The target was a low-complexity protein from unclassified Lentisphaerota.

Target sequence: MPEMKQSKMFHFLRDGKIEDFNRELQRGTAVDLENADLRGVDLRGCNLKGVSLKGAYMSYTDLRGLDLRFSNLEGASIKSAKISGAYFPENIMPEEILMSVTQGTRMRTVKHHVYEEKGKEQ

Starting nanobody binder: QVQLVESGGGSVQAGGSLRLSCAASGRTFSIGDMAWFRQAPGKERENVAVILLRSGSTYYAESVKGRFTISRDNAKNTVYLQMNSLKPEDTAVYYCAALIREGSPTVKNKIDFYWGQGTQVTVSS

The predicted pose of the binder on its target:
């Protein structure tokens, strides 16, 4: 379920007040965008370093040029989003990104197992 | 520096077939995922088909499922869209697209869509 969050941080994004969002983030204001309804929002210029977008709904969202490498995108969907020039986290494979932007699937992260390369030693 | 060139468009009667080609140059496509999009006059560009490089899996928009087939010839760096049972609603400019994750130190993890210039498909009733 897309969530219409009640926080001012969320509403800054919904209202296109990206500079206000960035300023408050820099002041250390807590941000909860998990499962947030960001459909159709223009996020260009937004600082999302360290901000979780887990499960966020970002269809038709403008993400061009954003640095998302340090954001949690697990379970987020970006159907028809504009993503050219964006930086995505290393733990999301290009296939997941293409499938989400074209089909609206939820992006999955690649998890590393904590054991060694057992197939080579066994 | 990827260049994508679509070809194979044209005019056809409803019920007819066309085969679109998307040839790539400048970089190898052996590691890239590809998609076809279309845009009818006054409408938003929409995805038509996807082919994933690693798995070879294909996906289609519901409006074309069963009529269109995407395929790849890695030796020719070419992706195809076979369009059968064409309808007037399929009239659009068709674009191929490639998703590339850049890996250089200055553009690491950058995602770009490379787009062709498009080829017109016109289906008359």
């Amino acid at each position: 379920m897309p969530e219409m969050k009640q926080s001012k941080m969320f509403h800054f994004l919904r209202d296109g007040k990206i500079e206000d969002f960035n300023r408050e983030l820099q002041r250390g204001t807590a941000v909860d965008l998990e499962n947030a309804d960001l459909r159709g929002v223009d996020l260009r210029g937004c600082n999302l370093k360290g901000v979780s977008l887990k499960g966020a709904y970002m269809s038709y969202t403008d993400l061009r040029g954003l640095d998302l490498r340090f954001s949690n995108l697990e379970g987020a969907s970006i159907k028809s989003a504009k993503i050219s020039g964006a930086y995505f986290p290393e733990n999301i494979m290009p296939e997941e990104i293409l499938m989400s932007v074209t089909q609206g699937t939820r992006m999955r992260t690649v998890k590393h197992h904590v054991y060694e390369e057992k197939g080579k030693e066994q | 520096q990827v260049q994508l060139v679509e070809s194979g468009g044209g005019s056809v009667q409803a019920g007819g077939s066309l085969r679109l080609s998307c040839a790539a140059s400048g970089r190898t496509f052996s590691i890239g995922d590809m998609a076809w999009f279309r845009q009818a006059p006054g409408k938003e560009r929409e995805n038509v088909a996807v082919i994933l490089l690693r798995s070879g899996s294909t996906y289609y928009a519901e409006s074309v499922k069963g009529r269109f087939t995407i395929s790849r010839d890695n030796a020719k760096n070419t992706v195809y869209l076979q369009m059968n049972s064409l309808k007037p609603e399929d009239t659009a400019v068709y674009y191929c697209a490639a998703l590339i994750r850049e890996g250089s130190p200055t553009v690491k993890n950058k995602i770009d869509f490379y787009w062709g210039q498009g080829t017109q498909v016109t289906v008359s009733s």

Every structure and binding outcome described here was predicted by computation rather than measured.

When Ile111 to Pro was introduced into the starting binder, predicted binding weakened. In CDR3, Ile111 had rested against target Ile83, Phe88 and Ile97, while its backbone hydrogen-bonded to that of target Gly85 and Ala86. The mutant could not be placed reliably on the target, perhaps because proline lacks an amide hydrogen and restricts the backbone's shape.

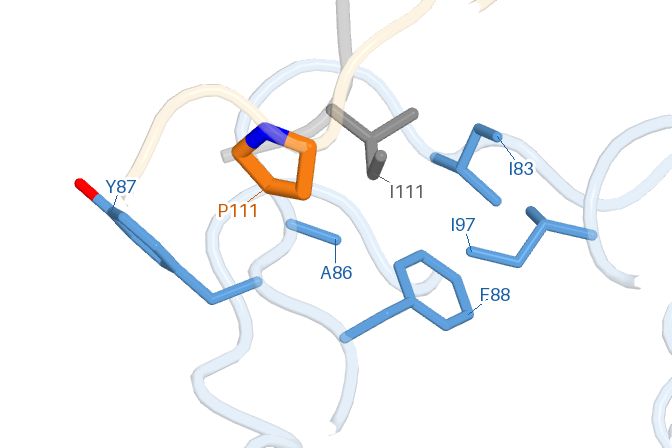
Binder Ile111 to Pro, with the old side chain gray, the new one orange, and target Ile83, Ala86, Tyr87, Phe88 and Ile97 blue. Throughout, dashed lines are the polar contacts of just the one model drawn; some don't hold up in repeat predictions, and the text doesn't count them.

When Arg54 to Tyr was put into the binder's CDR2, predicted affinity fell. Arginine had formed a salt bridge with target Glu95 and touched target Met93, whereas tyrosine only grazed Glu95. Losing a positive charge beside that acidic residue was the likely cost.

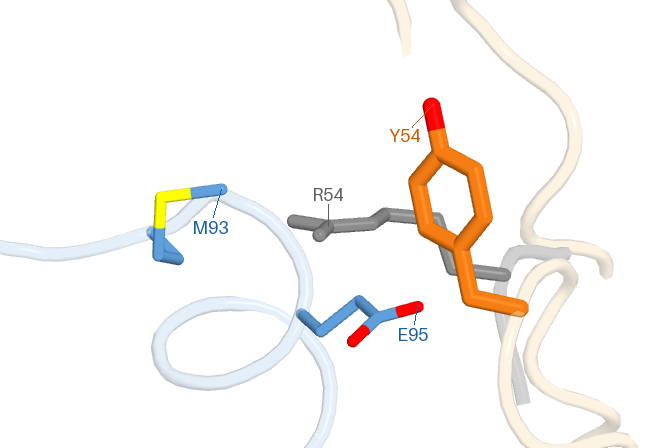
Binder Arg54 to Tyr, with target Met93 and Glu95.

For Lys110 to Val in CDR3, the model expected binding to hold. Valine lay against target Gly85 and Tyr87 just as lysine had, suggesting that this contact needed no charge. Elsewhere, binder Asp112 gained a hydrogen bond to target Ser84, while the losses included the salt bridge from binder Lys108 to target Glu90. The mutation was not kept.

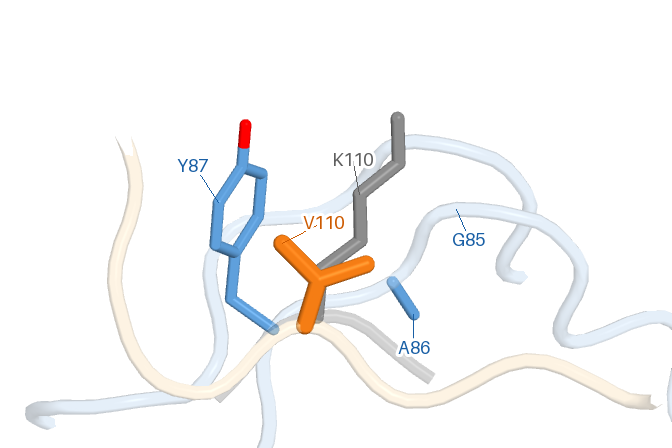
Binder Lys110 to Val, with target Gly85, Ala86 and Tyr87.

The complex with a binder bearing Asp33 to Thr, Leu52 to Met, Ile111 to Met and Phe113 to Tyr was predicted to be far looser than the starting one. The original residues, spread over all three CDRs, had touched a largely hydrophobic surface including target Ile83, Phe88, Leu98 and Met99. No dependable binding arrangement emerged, and no single mutation could be blamed.

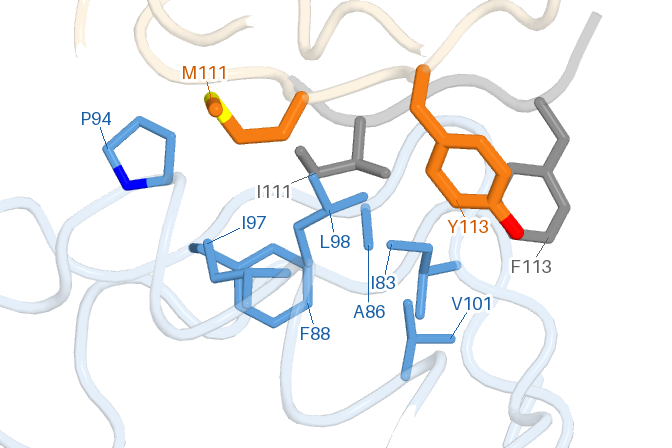
Binder Ile111 to Met and Phe113 to Tyr, with target residues including Ile83, Phe88, Ile97, Leu98 and Val101.

When Leu52 to Asn was introduced into CDR2, modelled binding was greatly weakened. Leucine had leaned on Glu95 and Met99 in a target helix, and the mutant found no convincing position on the target. Asparagine is similar in size but polar, so this spot probably needed a nonpolar surface.

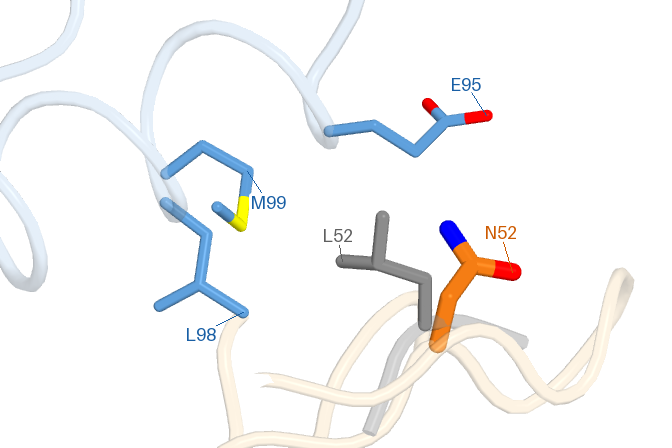
Binder Leu52 to Asn, laid onto the earlier design's pose, with target Glu95, Leu98 and Met99.

Putting Gly103 to Thr into the binder raised its predicted affinity, and this mutant became the best design so far. Neither residue at this CDR3 position kept up any contact with the target, so the contacts did not explain the gain. Replacing glycine can stiffen a loop, but that remained a guess here.

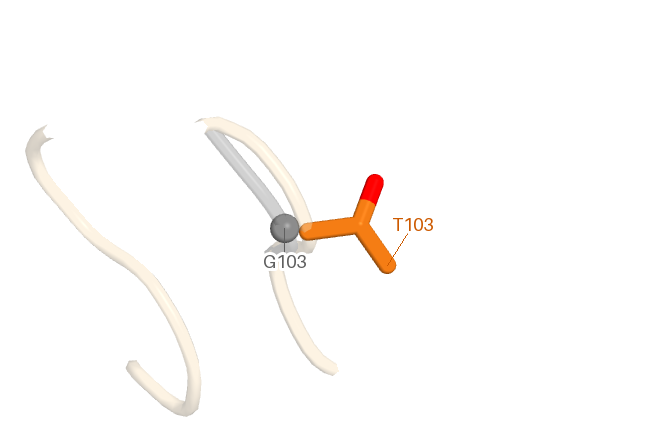
Binder Gly103 to Thr, with no target residue near enough to be drawn.

For Ile111 to Pro, now in the binder carrying Thr103, the model expected binding to fall sharply. Isoleucine had still provided hydrophobic contacts and backbone pairing with target Gly85 and Ala86, and proline again left the binder's placement uncertain. The change elsewhere in the loop apparently could not make up for disturbing this segment.

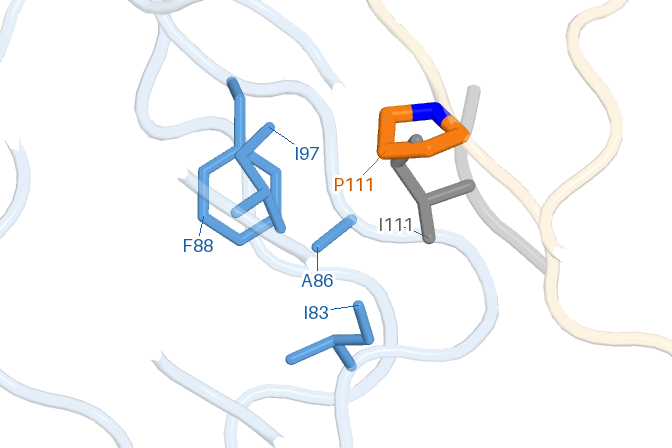
Binder Ile111 to Pro, with target Ile83, Ala86, Phe88 and Ile97.

The complex formed with the binder bearing Ile111 to Val was predicted to be tighter than with the best design so far. The shorter side chain gave up target Ile83 and Ile97 but stayed against Phe88, and the backbone pairing survived. Binder Tyr59 reached target Gln103, binder Asp112 hydrogen-bonded to target Ser84, and binder Asp33 no longer pressed against target Glu95. A smaller branched residue may have let its neighbors settle more comfortably. Val111 was carried forward.

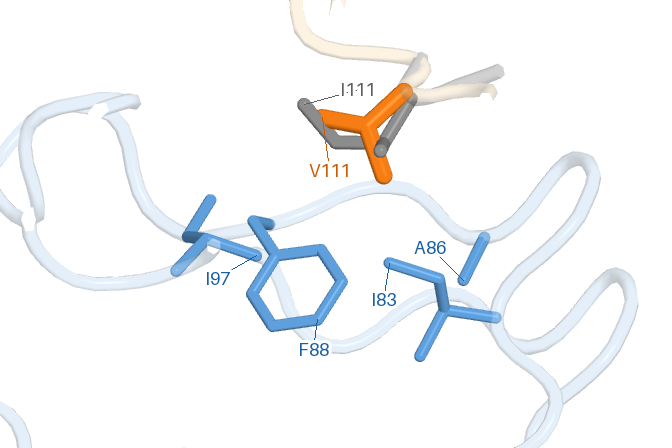
Binder Ile111 to Val, with target Ile83, Ala86, Phe88 and Ile97.

When Lys108 to Arg was introduced into the best design so far, computed binding was essentially unchanged. Either residue at this CDR3 position formed a salt bridge with target Glu90, so the charge seemed to matter more than the group carrying it. Lys108 stayed.

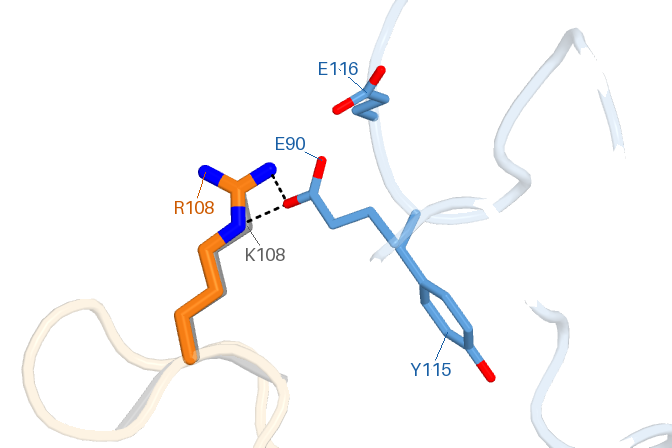
Binder Lys108 to Arg, with target Glu90, Tyr115 and Glu116.

With Arg101 to Val in the binder's CDR3, predicted affinity fell. Arginine had touched target Pro94 and donated a hydrogen bond to the backbone of target Ile92. Valine preserved the Pro94 contact, but its side chain has no donor, which probably explained the drop. Binder Asp112 also switched its hydrogen bond from target Ser84 to the backbone of Gly85.

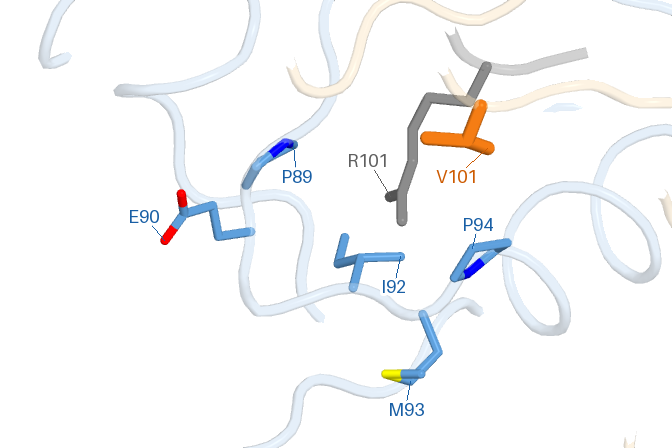
Binder Arg101 to Val, with target Pro89, Glu90, Ile92, Met93 and Pro94.

For Arg101 to Lys, the model expected binding to rise. Lysine retained the contacts with target Ile92 and Pro94 and recovered a hydrogen bond to the backbone of target Pro89, which arginine had made in the starting design. Binder Val111 also reached target Ile97. The compact amino group may have fitted among these backbone carbonyls better than arginine's broad tip. Lys101 was kept.

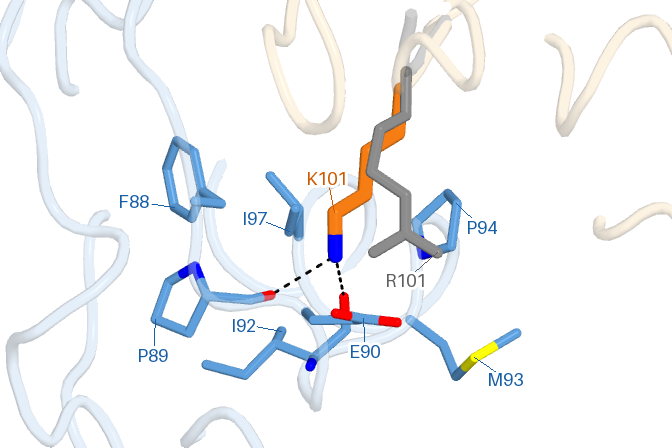
Binder Arg101 to Lys, with target residues including Pro89, Ile92, Pro94 and Ile97.

The complex with a binder bearing Gly32 to Asn, Asp33 to Gly, Val107 to Ala and Phe113 to Leu was predicted to be tighter than with the best design so far. In CDR1, Asn32 made a new contact with target Pro94, and Gly33 removed a negative charge from beside target Glu95. In CDR3, Ala107 only brushed target Tyr87, as valine had. Leu113 lost phenylalanine's contacts with target Leu98 and Val101 but made a backbone hydrogen bond to target Ser84.

Elsewhere, binder Phe37 met target Thr102, binder Val111 reached target Ile83, and binder Arg54 regained its salt bridge with target Glu95. Relief of charge repulsion plausibly helped, though none of these mutations was tested alone. All four were carried forward.

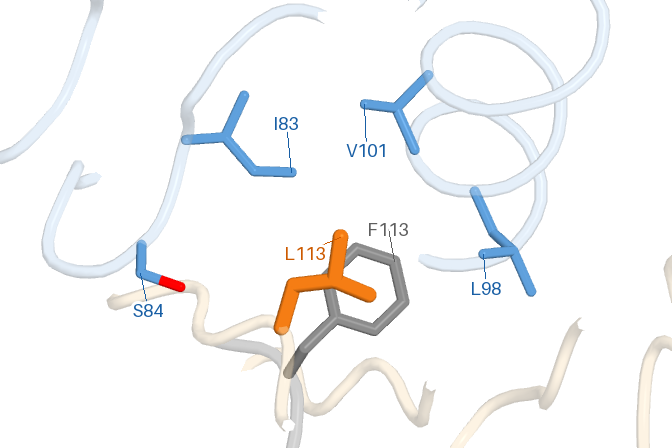
Binder Phe113 to Leu, with target Ile83, Ser84, Leu98 and Val101.

When Asn109 to Glu was introduced into the best design so far, predicted binding weakened. This CDR3 position still touched target Arg69 and Glu90 and paired with the backbone of target Phe88. However, it now placed a negative charge close to Glu90, and that repulsion probably outweighed any attraction to Arg69.

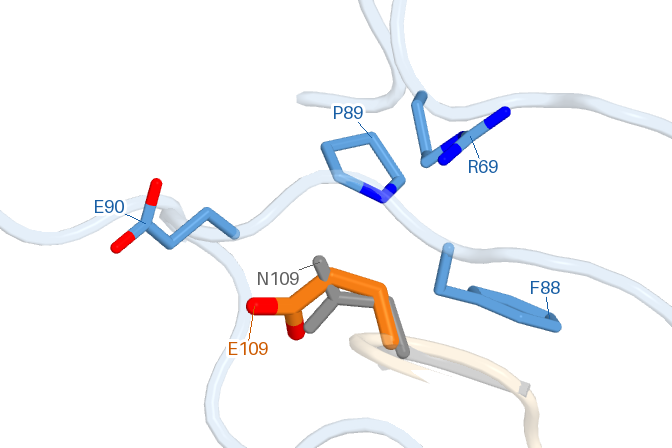
Binder Asn109 to Glu, with target Arg69, Phe88, Pro89 and Glu90.

When Leu113 to Ile was put into the binder, predicted affinity held. Isoleucine kept the backbone hydrogen bond to target Ser84 and added a contact with target Ile83, to no clear benefit. An interaction made through the backbone could presumably tolerate either isomer. Leu113 remained.

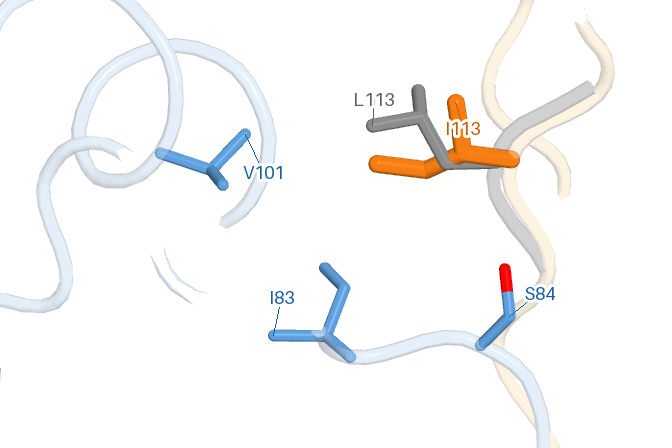
Binder Leu113 to Ile, with target Ile83, Ser84 and Val101.

For Val111 to Gln, the model expected binding to fall steeply. Glutamine still touched target Phe88 and Ile97 and paired with Ala86, but lost target Ile83 and the backbone bond to Gly85. The hydrogen bonds from binder Lys101 and Leu113 to the target also disappeared. A longer, polar side chain in this hydrophobic patch may have unsettled much of CDR3.

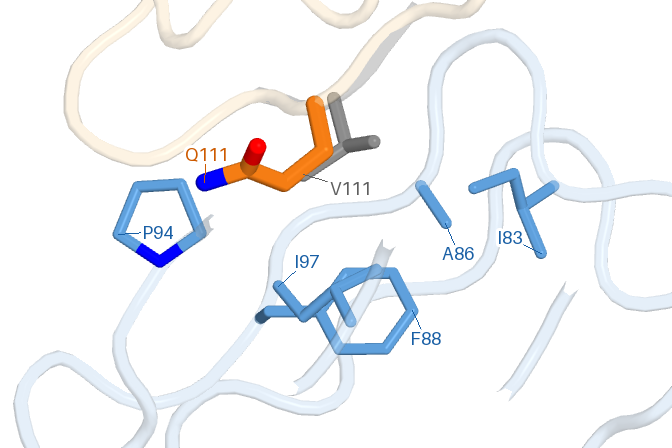
Binder Val111 to Gln, with target Ile83, Ala86, Phe88, Pro94 and Ile97.

The complex with a binder bearing Leu52 to Trp, Arg54 to His, Tyr59 to Trp and Asn109 to Met was predicted to be far looser than with the best design so far. The original CDR2 residues had covered target Glu95 and Met99, while binder Asn109 had paired with the backbone of target Phe88. The mutant had no trustworthy bound position. Crowding by the tryptophans or loss of arginine's charge could have contributed, but their effects could not be separated.

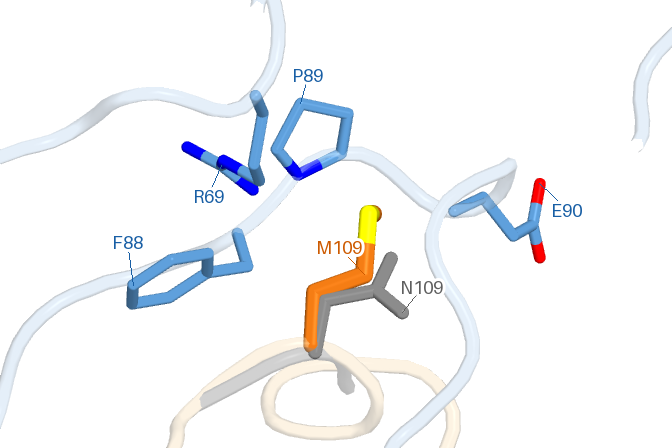
Binder Asn109 to Met, with target Arg69, Phe88, Pro89 and Glu90.

The best design overall combined Gly32 to Asn, Asp33 to Gly, Arg101 to Lys, Gly103 to Thr, Val107 to Ala, Ile111 to Val and Phe113 to Leu. It was predicted to bind far better than the starting nanobody, and its interface was modelled with confidence.

Final sequence: QVQLVESGGGSVQAGGSLRLSCAASGRTFSINGMAWFRQAPGKERENVAVILLRSGSTYYAESVKGRFTISRDNAKNTVYLQMNSLKPEDTAVYYCAALIKETSPTAKNKVDLYWGQGTQVTVSS

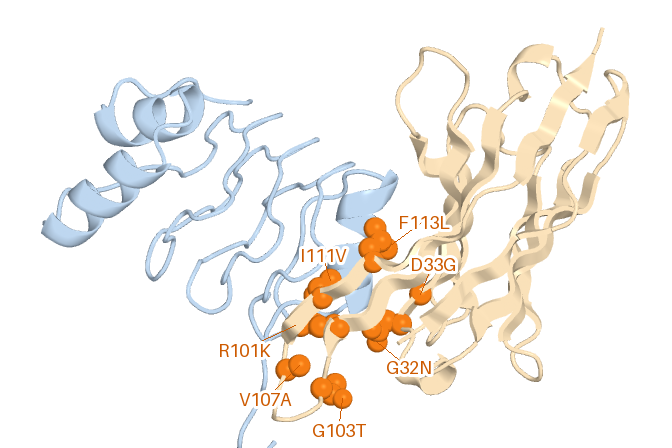
The whole final complex, with the target pale blue, the binder pale orange, and side chains that differ from the start as orange spheres.

Against this target, the predictions favored a CDR3 that paired its backbone, at binder positions 109 and 111, with target Gly85, Ala86 and Phe88. They preferred a small, branched hydrophobic residue at binder position 111, a neutral asparagine over glutamate at 109, a lysine at 101 to reach the target's backbone, and threonine over glycine at 103. Lysine or arginine served at 108, lysine or valine at 110, and leucine or isoleucine at 113.

Along the target helix, the favored binder offered nonpolar surface from Val50, Leu52, Tyr59 and Leu99, with a positive Arg54 facing target Glu95. The predictions argued against proline or glutamine at binder position 111, a polar asparagine at 52, and removing the basic side chains at 54 or 101. They also disfavored negative charge beside target Glu90 and, less certainly, beside target Glu95.